Target, a mycobacterial anti-sigma regulatory factor: MVSYLDDSARFSRMRVAADALSATQIRVEFGSWLQRHFTLSAERFSDLLLAVNEALANAAEFAYTGTPQGGTMDVNAAYDFDSDTLAVTVNDHGRWRVPEPPPVGTSPYSIRGRGIPLMRALADDATIDATPHGTHVTLTWTHLMQSSRSTA

Starting minibinder, 92 residues: GPVTSDDKVAALRNLWLFKIALKEMKKRRKEAIAEGSPKAKIFKKNIKKTKKSIKETKELIASGPSKKEYQKKLKKATKTVSYLYEQLEKYS

Backbone model:
């Protein structure tokens, strides 16, 4: 059951509700997509799934804290055959917003808190760009479909 | 019923959080020893607890008991993660 287009190079879920139920569904679908299109070690699969889970949890739990109606997130994965690199982005449109300016030390709670060390430990690269207009997480794994003999 | 995808991810998350805490506590214990600080003893105790928690979590992931037993052990591990991170904050 696919509610969107995916293929051997792309996985995309756009304007999905930024909540716990949607985050879980996307993680399950992402895991299925990985298993269908890539041959990954159990460790690499687990690293990918956990890192993406942390990015999704940040968007679902923290991006819209001051916005009672919530918001959406966009999830995209793209595999580049030439570089053997998978890039996964999780973007939200949340912000540091309460009726008054947010406290500086508490505002990026979800981005600076519990999930960031995990994302950096699990991905080959993790870029987190938190702005007043949204947080953009990019997680990158190189040598994804590596041949043990052909890695340079 | 079977162990859910959420429960499996939570166990993996706890394992990684324990590994991160272990590495940080070992670093801080070395620093505390060099300073002659009584914190060295606190970190030694928490390192032992962290190593035990890593072993138990690896067993949970590998063995897969019934859903109820899995969730009970997972909840205990999650509380232990919180405790260890409180210790890291308190004795920073």
């Amino acid at each position: 059951m696919v509610s969107y287009l995916d293929d051997s190079a792309r996985f995309s879920r756009m304007r999905v509700a930024a909540d716990a139920l949607s985050a879980t569904q996307i993680r399950v679908e992402f895991g299925s997509w990985l298993q269908r299109h890539f041959t990954l070690s159990a460790e690499r699969f687990s690293d990918l799934l956990l890192a993406v889970n942390e990015a999704l949890a940040n968007a679902a739990e923290f991006a819209y804290t001051g916005t009672p109606q919530g918001g959406t997130m966009d999830v995209n994965a793209a595999y580049d055959f030439d570089s053997d690199t998978l890039a996964v982005t999780v973007n939200d449109h949340g912000r540091w917003r309460v009726p008054e300016p947010p406290p500086v030390g508490t505002s990026p709670y979800s981005i600076r808190g519990r999930g960031i060390p995990l994302m950096r430990a699990l991905a080959d690269d993790a870029t987190i760009d938190a702005t007043p207009h949204g947080t953009h997480v990019t997680l990158t794994w190189t040598h994804l479909m590596q041949s043990s003999r052909s890695t340079a | 019923g079977p162990v859910t995808s959420d429960d499996k991810v939570a166990a993996l998350r706890n394992l990684w959080l324990f590994k991160i805490a272990l590495k940080e506590m070992k670093k801080r214990r070395k620093e505390a020893i060099a300073e002659g600080s009584p914190k060295a003893k606190i970190f030694k105790k928490n390192i032992k607890k962290t190593k035990k928690s890593i072993k138990e979590t690896k067993e949970l992931i590998a063995s897969g008991p019934s859903k109820k037993e899995y969730q009970k052990k997972l909840k205990k591990a999650t509380k232990t993660v919180s405790y260890l991170y409180e210790q890291l904050e308190k004795y920073s």

The target site combines a hydrophobic surface (L49, L50, P117, L118, A121, L122), polar and charged helix residues (including T24, R27, S46, N53, E54 and R114), and a loop from S107 to S110. Binder helix 1 lies across it. The binder's S5 and D6 make polar contacts around target R27, its R13 pairs with target E54, and its V9, W16, L17 and I20 supply nonpolar packing.

All structures and binding outcomes here come from computation, not experiment. Each mutant is made from, and compared with, the best design so far, called the reference. Mutations are always in the binder.

## Mutant 1: V9I

Problem: V9, in helix 1, rests against target R27 and N53. What does V9I do?

Solution: It is predicted to boost binding greatly, and this mutant becomes the reference. I9 keeps both contacts and also reaches target L49 and L50, while binder S5 gains a backbone hydrogen bond to target R27. The extra carbon probably fills hydrophobic space that valine leaves open.

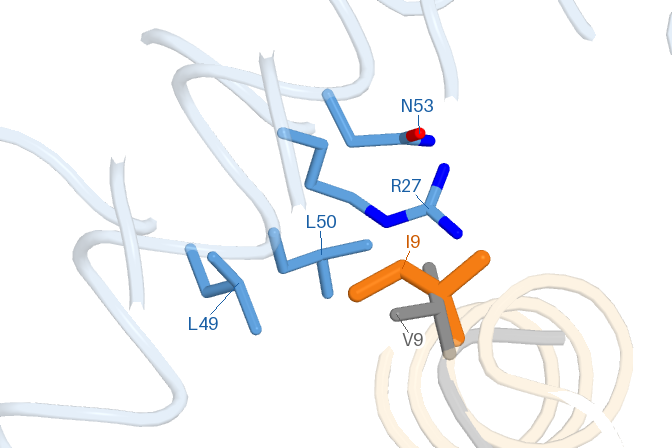
V9I beside target R27, L49, L50 and N53, with the old side chain gray, the new one orange and target residues blue. Only one of the repeated predictions is pictured each time, with dashes for its possible hydrogen bonds; the text counts only contacts that most of the models share.

## Mutant 2: I20T/E86R/E89M

Problem: I20, in helix 1, touches target L118; E86 and E89, in helix 3, have no steady target partners. How does I20T/E86R/E89M fare?

Solution: The combination is predicted to diminish binding sharply. The binder cannot be placed reliably, so no new contacts can be read. Threonine may suit the hydrophobic surface poorly, and replacing two glutamates shifts the charge, but these effects cannot be separated.

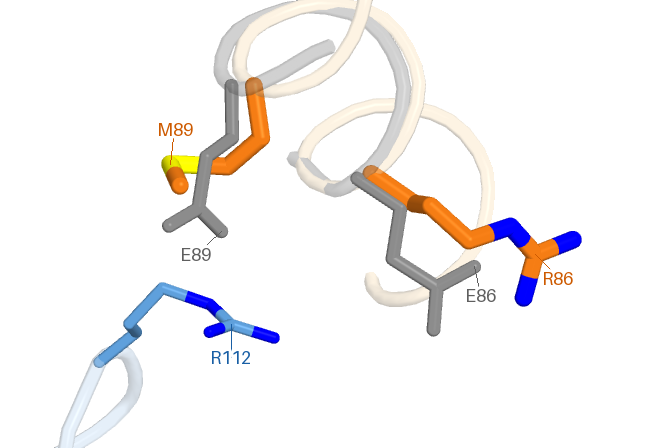
E89M and E86R with target R112, the mutant overlaid on the reference pose.

## Mutant 3: I20V

Problem: I20V shortens the side chain that meets target L118 while keeping it nonpolar. Does one carbon matter?

Solution: Its removal is predicted to diminish binding. V20 holds no consistent contact, although binder W16 now touches L118. Valine seems too short to reach the target from here.

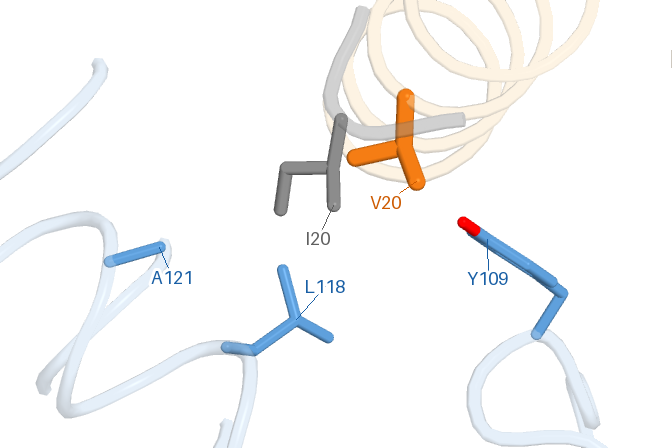
I20V with target Y109, L118 and A121.

## Mutant 4: L12K

Problem: L12, in helix 1, lies against target S46. What follows from L12K?

Solution: Lysine is predicted to diminish binding severely. K12 still touches S46 and adds a hydrogen bond to it, but binder S5 loses its backbone bond to target R27. One new hydrogen bond may not repay the cost of partly burying a charge.

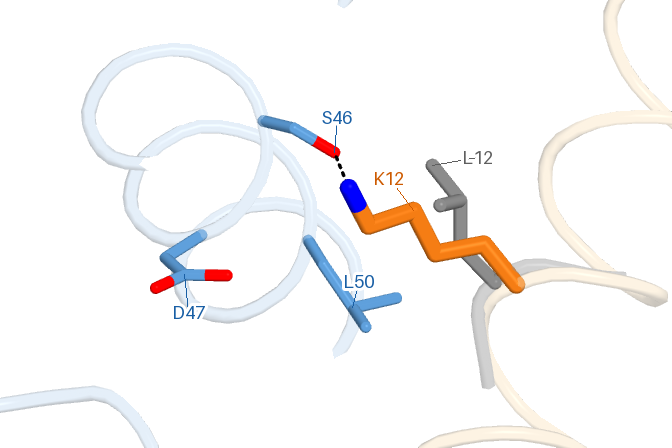
L12K with target S46, D47 and L50.

## Mutant 5: V81I

Problem: V81, in helix 3, makes no lasting contact with the target. What does the bulkier V81I do?

Solution: This mutation is predicted to diminish binding greatly. I81 now packs against target I111, which does not explain the loss. An added contact is no guarantee of a better design.

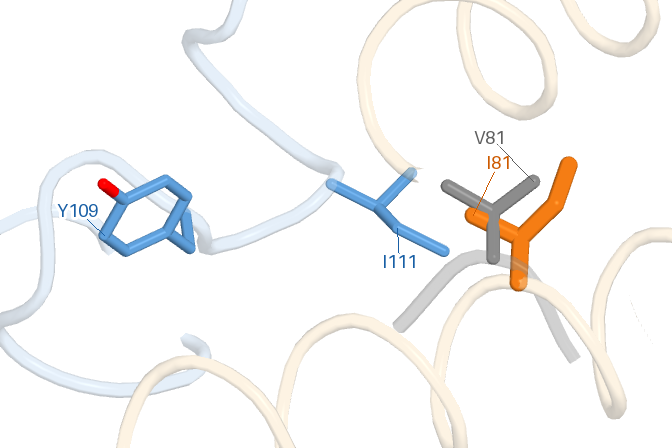
V81I with target Y109 and I111.

## Mutant 6: E89V

Problem: E89, near the end of helix 3, lacks a steady target partner. What is the effect of E89V?

Solution: It is predicted to diminish binding sharply, and no dependable bound arrangement emerges. Direct contacts offer no explanation. Glutamate may help through longer-range attraction to the target's arginines or by stabilizing its own helix.

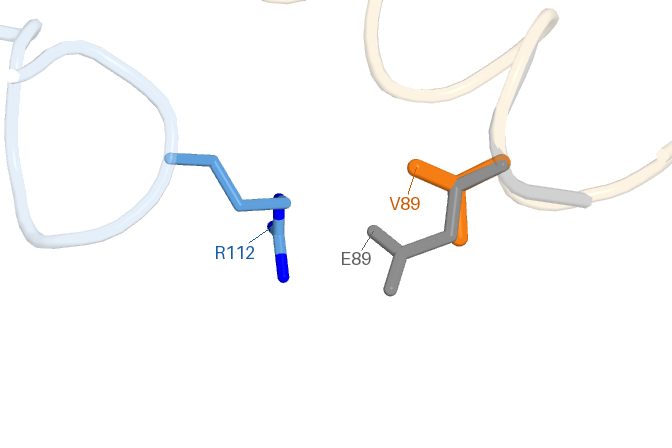
E89V with target R112, the mutant overlaid on the reference pose.

## Mutant 7: D6H/I9V/N14I

Problem: In helix 1, D6 hydrogen-bonds to target T24 and forms a salt bridge with R27. I9 contacts target R27, L49, L50 and N53, while N14 has no regular partner. How does D6H/I9V/N14I compare?

Solution: Together these are predicted to diminish binding greatly. The binder shifts: H6 disengages, V9 only grazes the site, I14 brushes target I111, and S5 loses its hydrogen bonds to R27, though I20 gains target P117 and A121. Undoing V9I and removing the salt bridge probably both contribute.

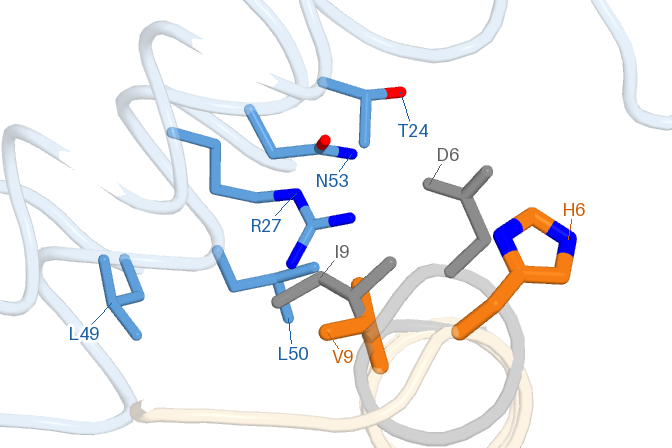
I9V and D6H with target T24, R27, L49, L50 and N53.

## Mutant 8: I20L

Problem: I20 touches target L118. What happens when I20L keeps its size but moves its branch point?

Solution: Leucine is predicted to boost binding, and the reference now carries V9I/I20L. L20 contacts target P117 as well as L118. Branching farther from the backbone probably puts bulk against a surface that isoleucine covers only partly and valine misses.

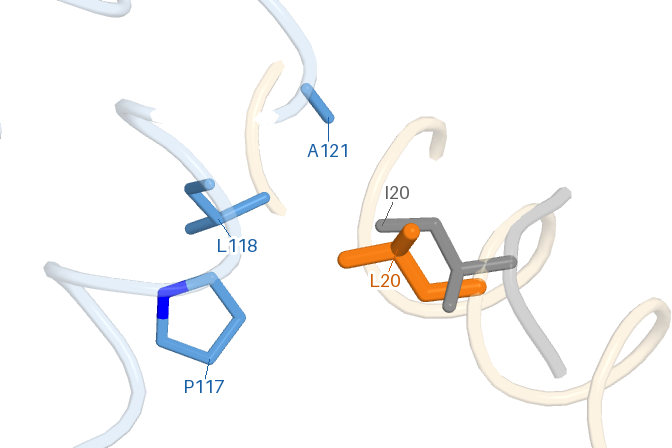
I20L with target P117, L118 and A121.

## Mutant 9: W16V

Problem: W16, in helix 1, covers target L50, A121 and L122. What does W16V do?

Solution: The smaller residue is predicted to diminish binding. V16 touches target L50, L118 and L122, but binder L20, a helical turn away, loses P117 and L118. The cost may lie in disturbing that neighbor more than in losing the ring.

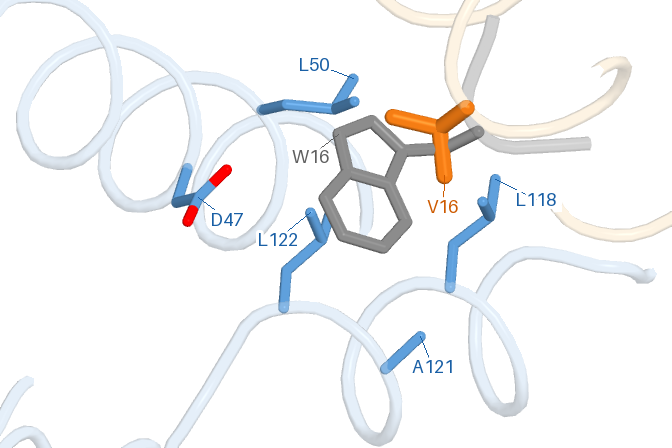
W16V with target D47, L50, L118, A121 and L122.

## Mutant 10: Y85T

Problem: Y85, in helix 3, leans on target R114. How does Y85T fare?

Solution: It is predicted to diminish binding severely. T85 only skims target Y109, the pose shifts, and binder L17 also loses R114. New contacts, from binder L20 to Y109 and binder S92 to the backbone of target G105, do not compensate. The tyrosine ring probably helps seat the binder against the long arginine side chain.

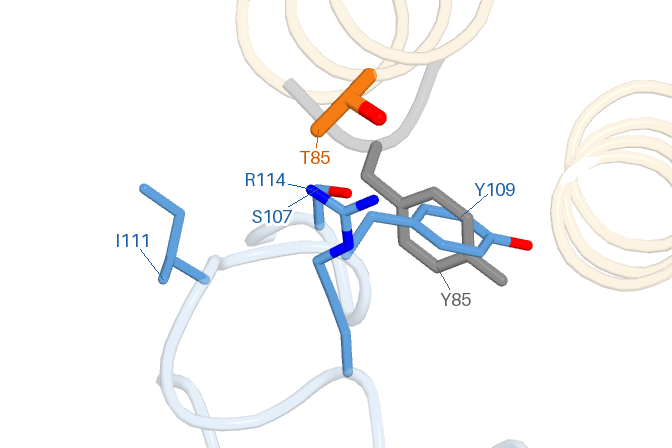
Y85T with target S107, Y109, I111 and R114.

## Mutant 11: I9L

Problem: I9 sits among target R27, L49, L50 and N53. What does the isomer swap I9L do?

Solution: Here leucine is predicted to diminish binding. L9 misses L49, and binder S5 loses a hydrogen bond to R27. Shape appears to matter as well as hydrophobicity, since neither leucine nor valine reaches L49.

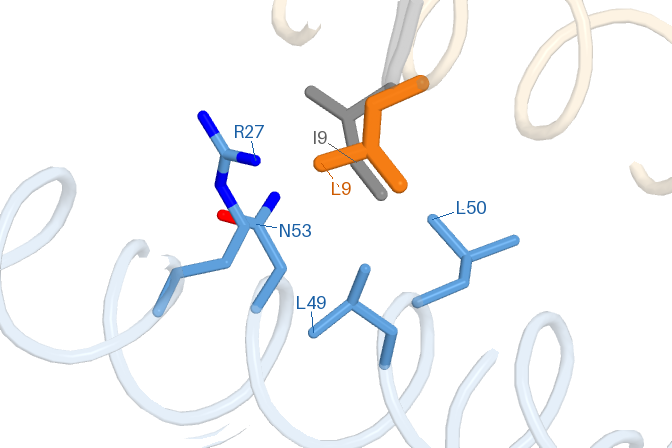
I9L with target R27, L49, L50 and N53.

## Mutant 12: E24D/R28F/S82D

Problem: Binder E24 and R28, in helix 1, make no steady target contacts; S82, in helix 3, lightly brushes target S107, S110 and I111. What comes of E24D/R28F/S82D?

Solution: The set is predicted to boost binding, and all three join the reference. D24 hydrogen-bonds to target Y109, and binder D24, F28 and L88 pack around that tyrosine. D82 forms a salt bridge with target R114, while binder V81 loses a contact with I111. Enclosing the ring and pairing the charge are both plausible benefits, but no single mutation can be credited.

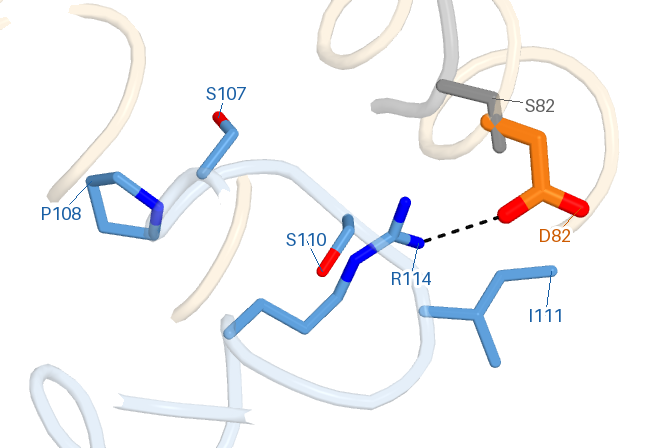
S82D with target S107, P108, S110, I111 and R114.

## Mutant 13: S5D/L12Q/L17D

Problem: Along helix 1, S5 hydrogen-bonds to target R27, L12 touches target S46 and L50, and L17 meets target R114 and L118. What does S5D/L12Q/L17D do?

Solution: These mutations are predicted to diminish binding greatly. Q12 hydrogen-bonds to S46 and D17 forms a salt bridge with R114, but the packing of both leucines is gone. D5 only grazes target R27 and V28, binder D6 loses target T24, and binder R13 comes close to the like-charged R114. The polar gains probably fail to offset the lost packing, though each mutation's share is unknown.

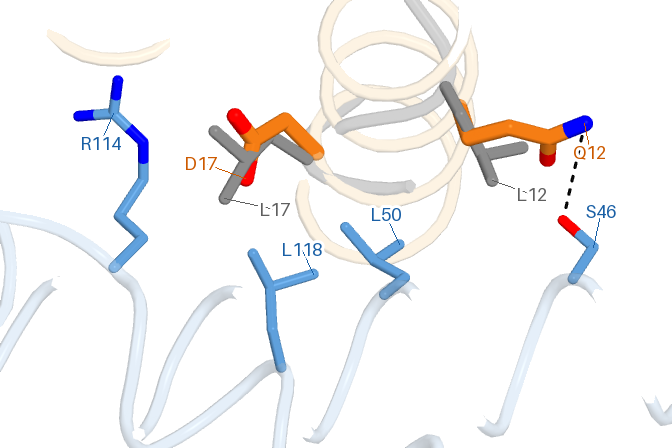
L12Q and L17D with target S46, L50, R114 and L118.

## Mutant 14: D6S

Problem: D6 touches and hydrogen-bonds to target T24 and pairs with the charge of R27. How does D6S compare?

Solution: Predicted binding is about unchanged, and the reference keeps D6. S6 replaces those contacts with a hydrogen bond to R27. The salt bridge seems dispensable when a small polar residue still engages the arginine, as histidine in mutant 7 does not.

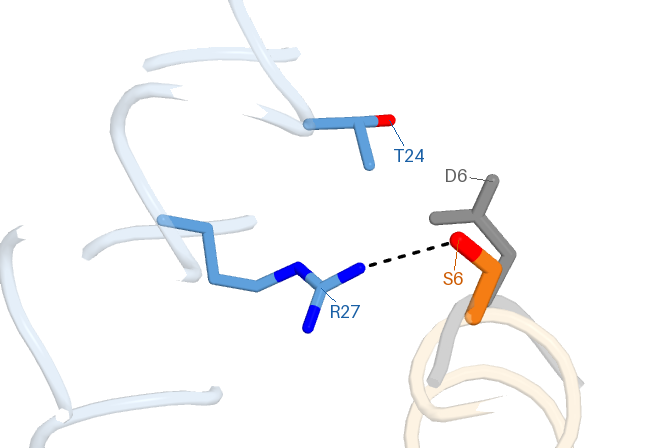
D6S with target T24 and R27.

## Mutant 15: R13W/L20M/Y85E

Problem: R13 forms a salt bridge with target E54 and lies along L50 and L118. L20 contacts target P117, L118 and A121, and Y85 contacts target Y109 and R114. What follows from R13W/L20M/Y85E?

Solution: This change across helices 1 and 3 is predicted to diminish binding sharply. No trustworthy pose remains. Removing a charge pair, a fitted leucine and an aromatic contact could each contribute.

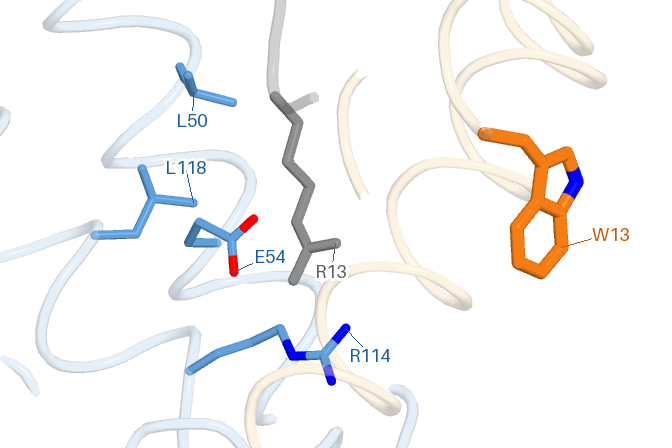
R13W with target L50, E54, R114 and L118, the mutant overlaid on the reference pose.

## Mutant 16: I9W

Problem: I9W puts a large ring where isoleucine meets target R27, L49, L50 and N53. What is the result?

Solution: Tryptophan is predicted to diminish binding severely. W9 retains R27, L49 and L50 but loses N53, and binder L12 leaves target S46. The ring is probably too bulky for a space that isoleucine fits.

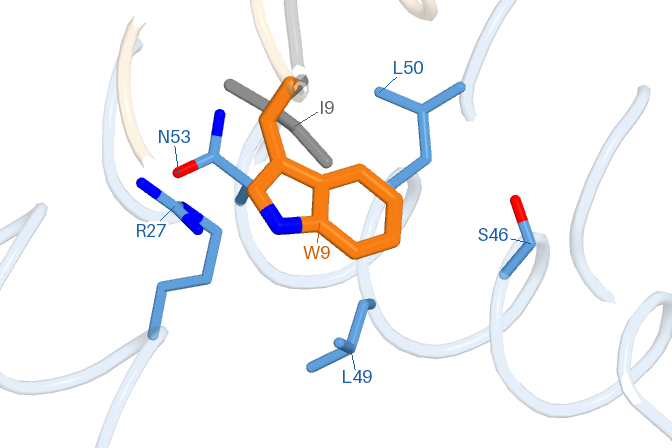
I9W with target R27, S46, L49, L50 and N53.

## Mutant 17: W16N

Problem: W16 now spans target L50, L118, A121 and L122. What does the small, polar replacement W16N do?

Solution: Binding is predicted to stay about level, and the reference retains W16. N16 touches only L50, while binder S5 gains a backbone hydrogen bond to target R27. Unlike valine, asparagine leaves binder L20's packing intact, which may matter, but the contacts do not fully explain this tolerance.

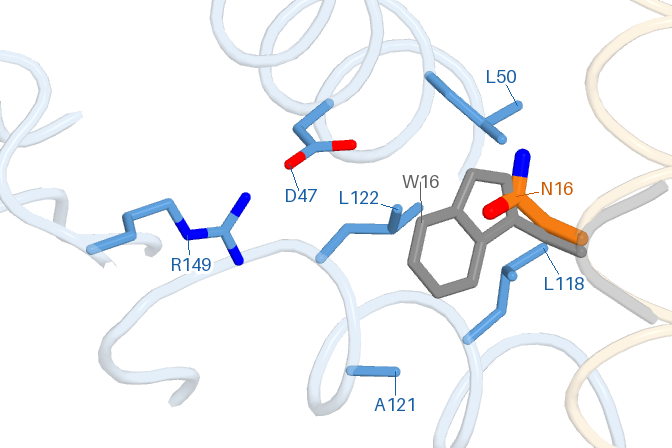
W16N with target D47, L50, L118, A121, L122 and R149.

## The design and its target

The best design is mutant 12, carrying V9I/I20L/E24D/R28F/S82D: GPVTSDDKIAALRNLWLFKLALKDMKKFRKEAIAEGSPKAKIFKKNIKKTKKSIKETKELIASGPSKKEYQKKLKKATKTVDYLYEQLEKYS

Relative to the start, these mutations are predicted to boost binding greatly, and the interface is modelled with confidence.

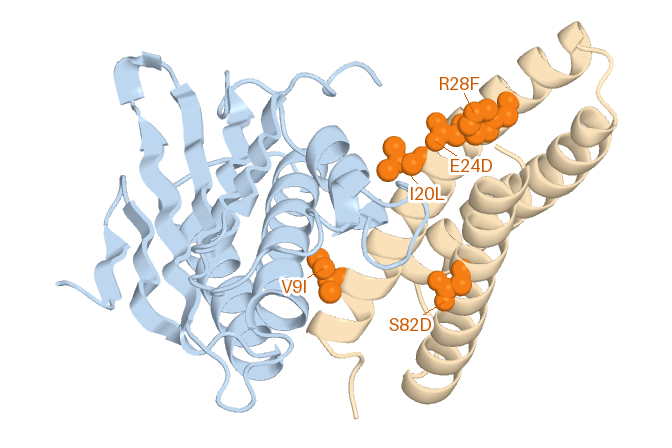
The whole final complex, with the target pale blue, the binder pale orange and side chains that differ from the start as orange spheres.

The predictions favor closely fitted hydrophobic residues along binder helix 1: isoleucine at 9 against target L49 and L50, and leucine at 20 against target P117 and L118. They also favor keeping L12 and, on evidence from combined mutations only, L17 and the R13 that pairs with target E54. Position 6 accepts aspartate or serine facing target R27, and position 16 accepts tryptophan or asparagine better than valine.

Around target Y109 and R114, the predictions favor the binder's aromatic Y85, with D24, F28 and D82 as a group. V81 and E89 are best retained, although their contacts do not show why. The changes to avoid are shrinking, enlarging or reshaping I9, shortening residue 20, placing lysine at 12, removing the ring at 85, and trading helix 1's leucine packing for polar contacts.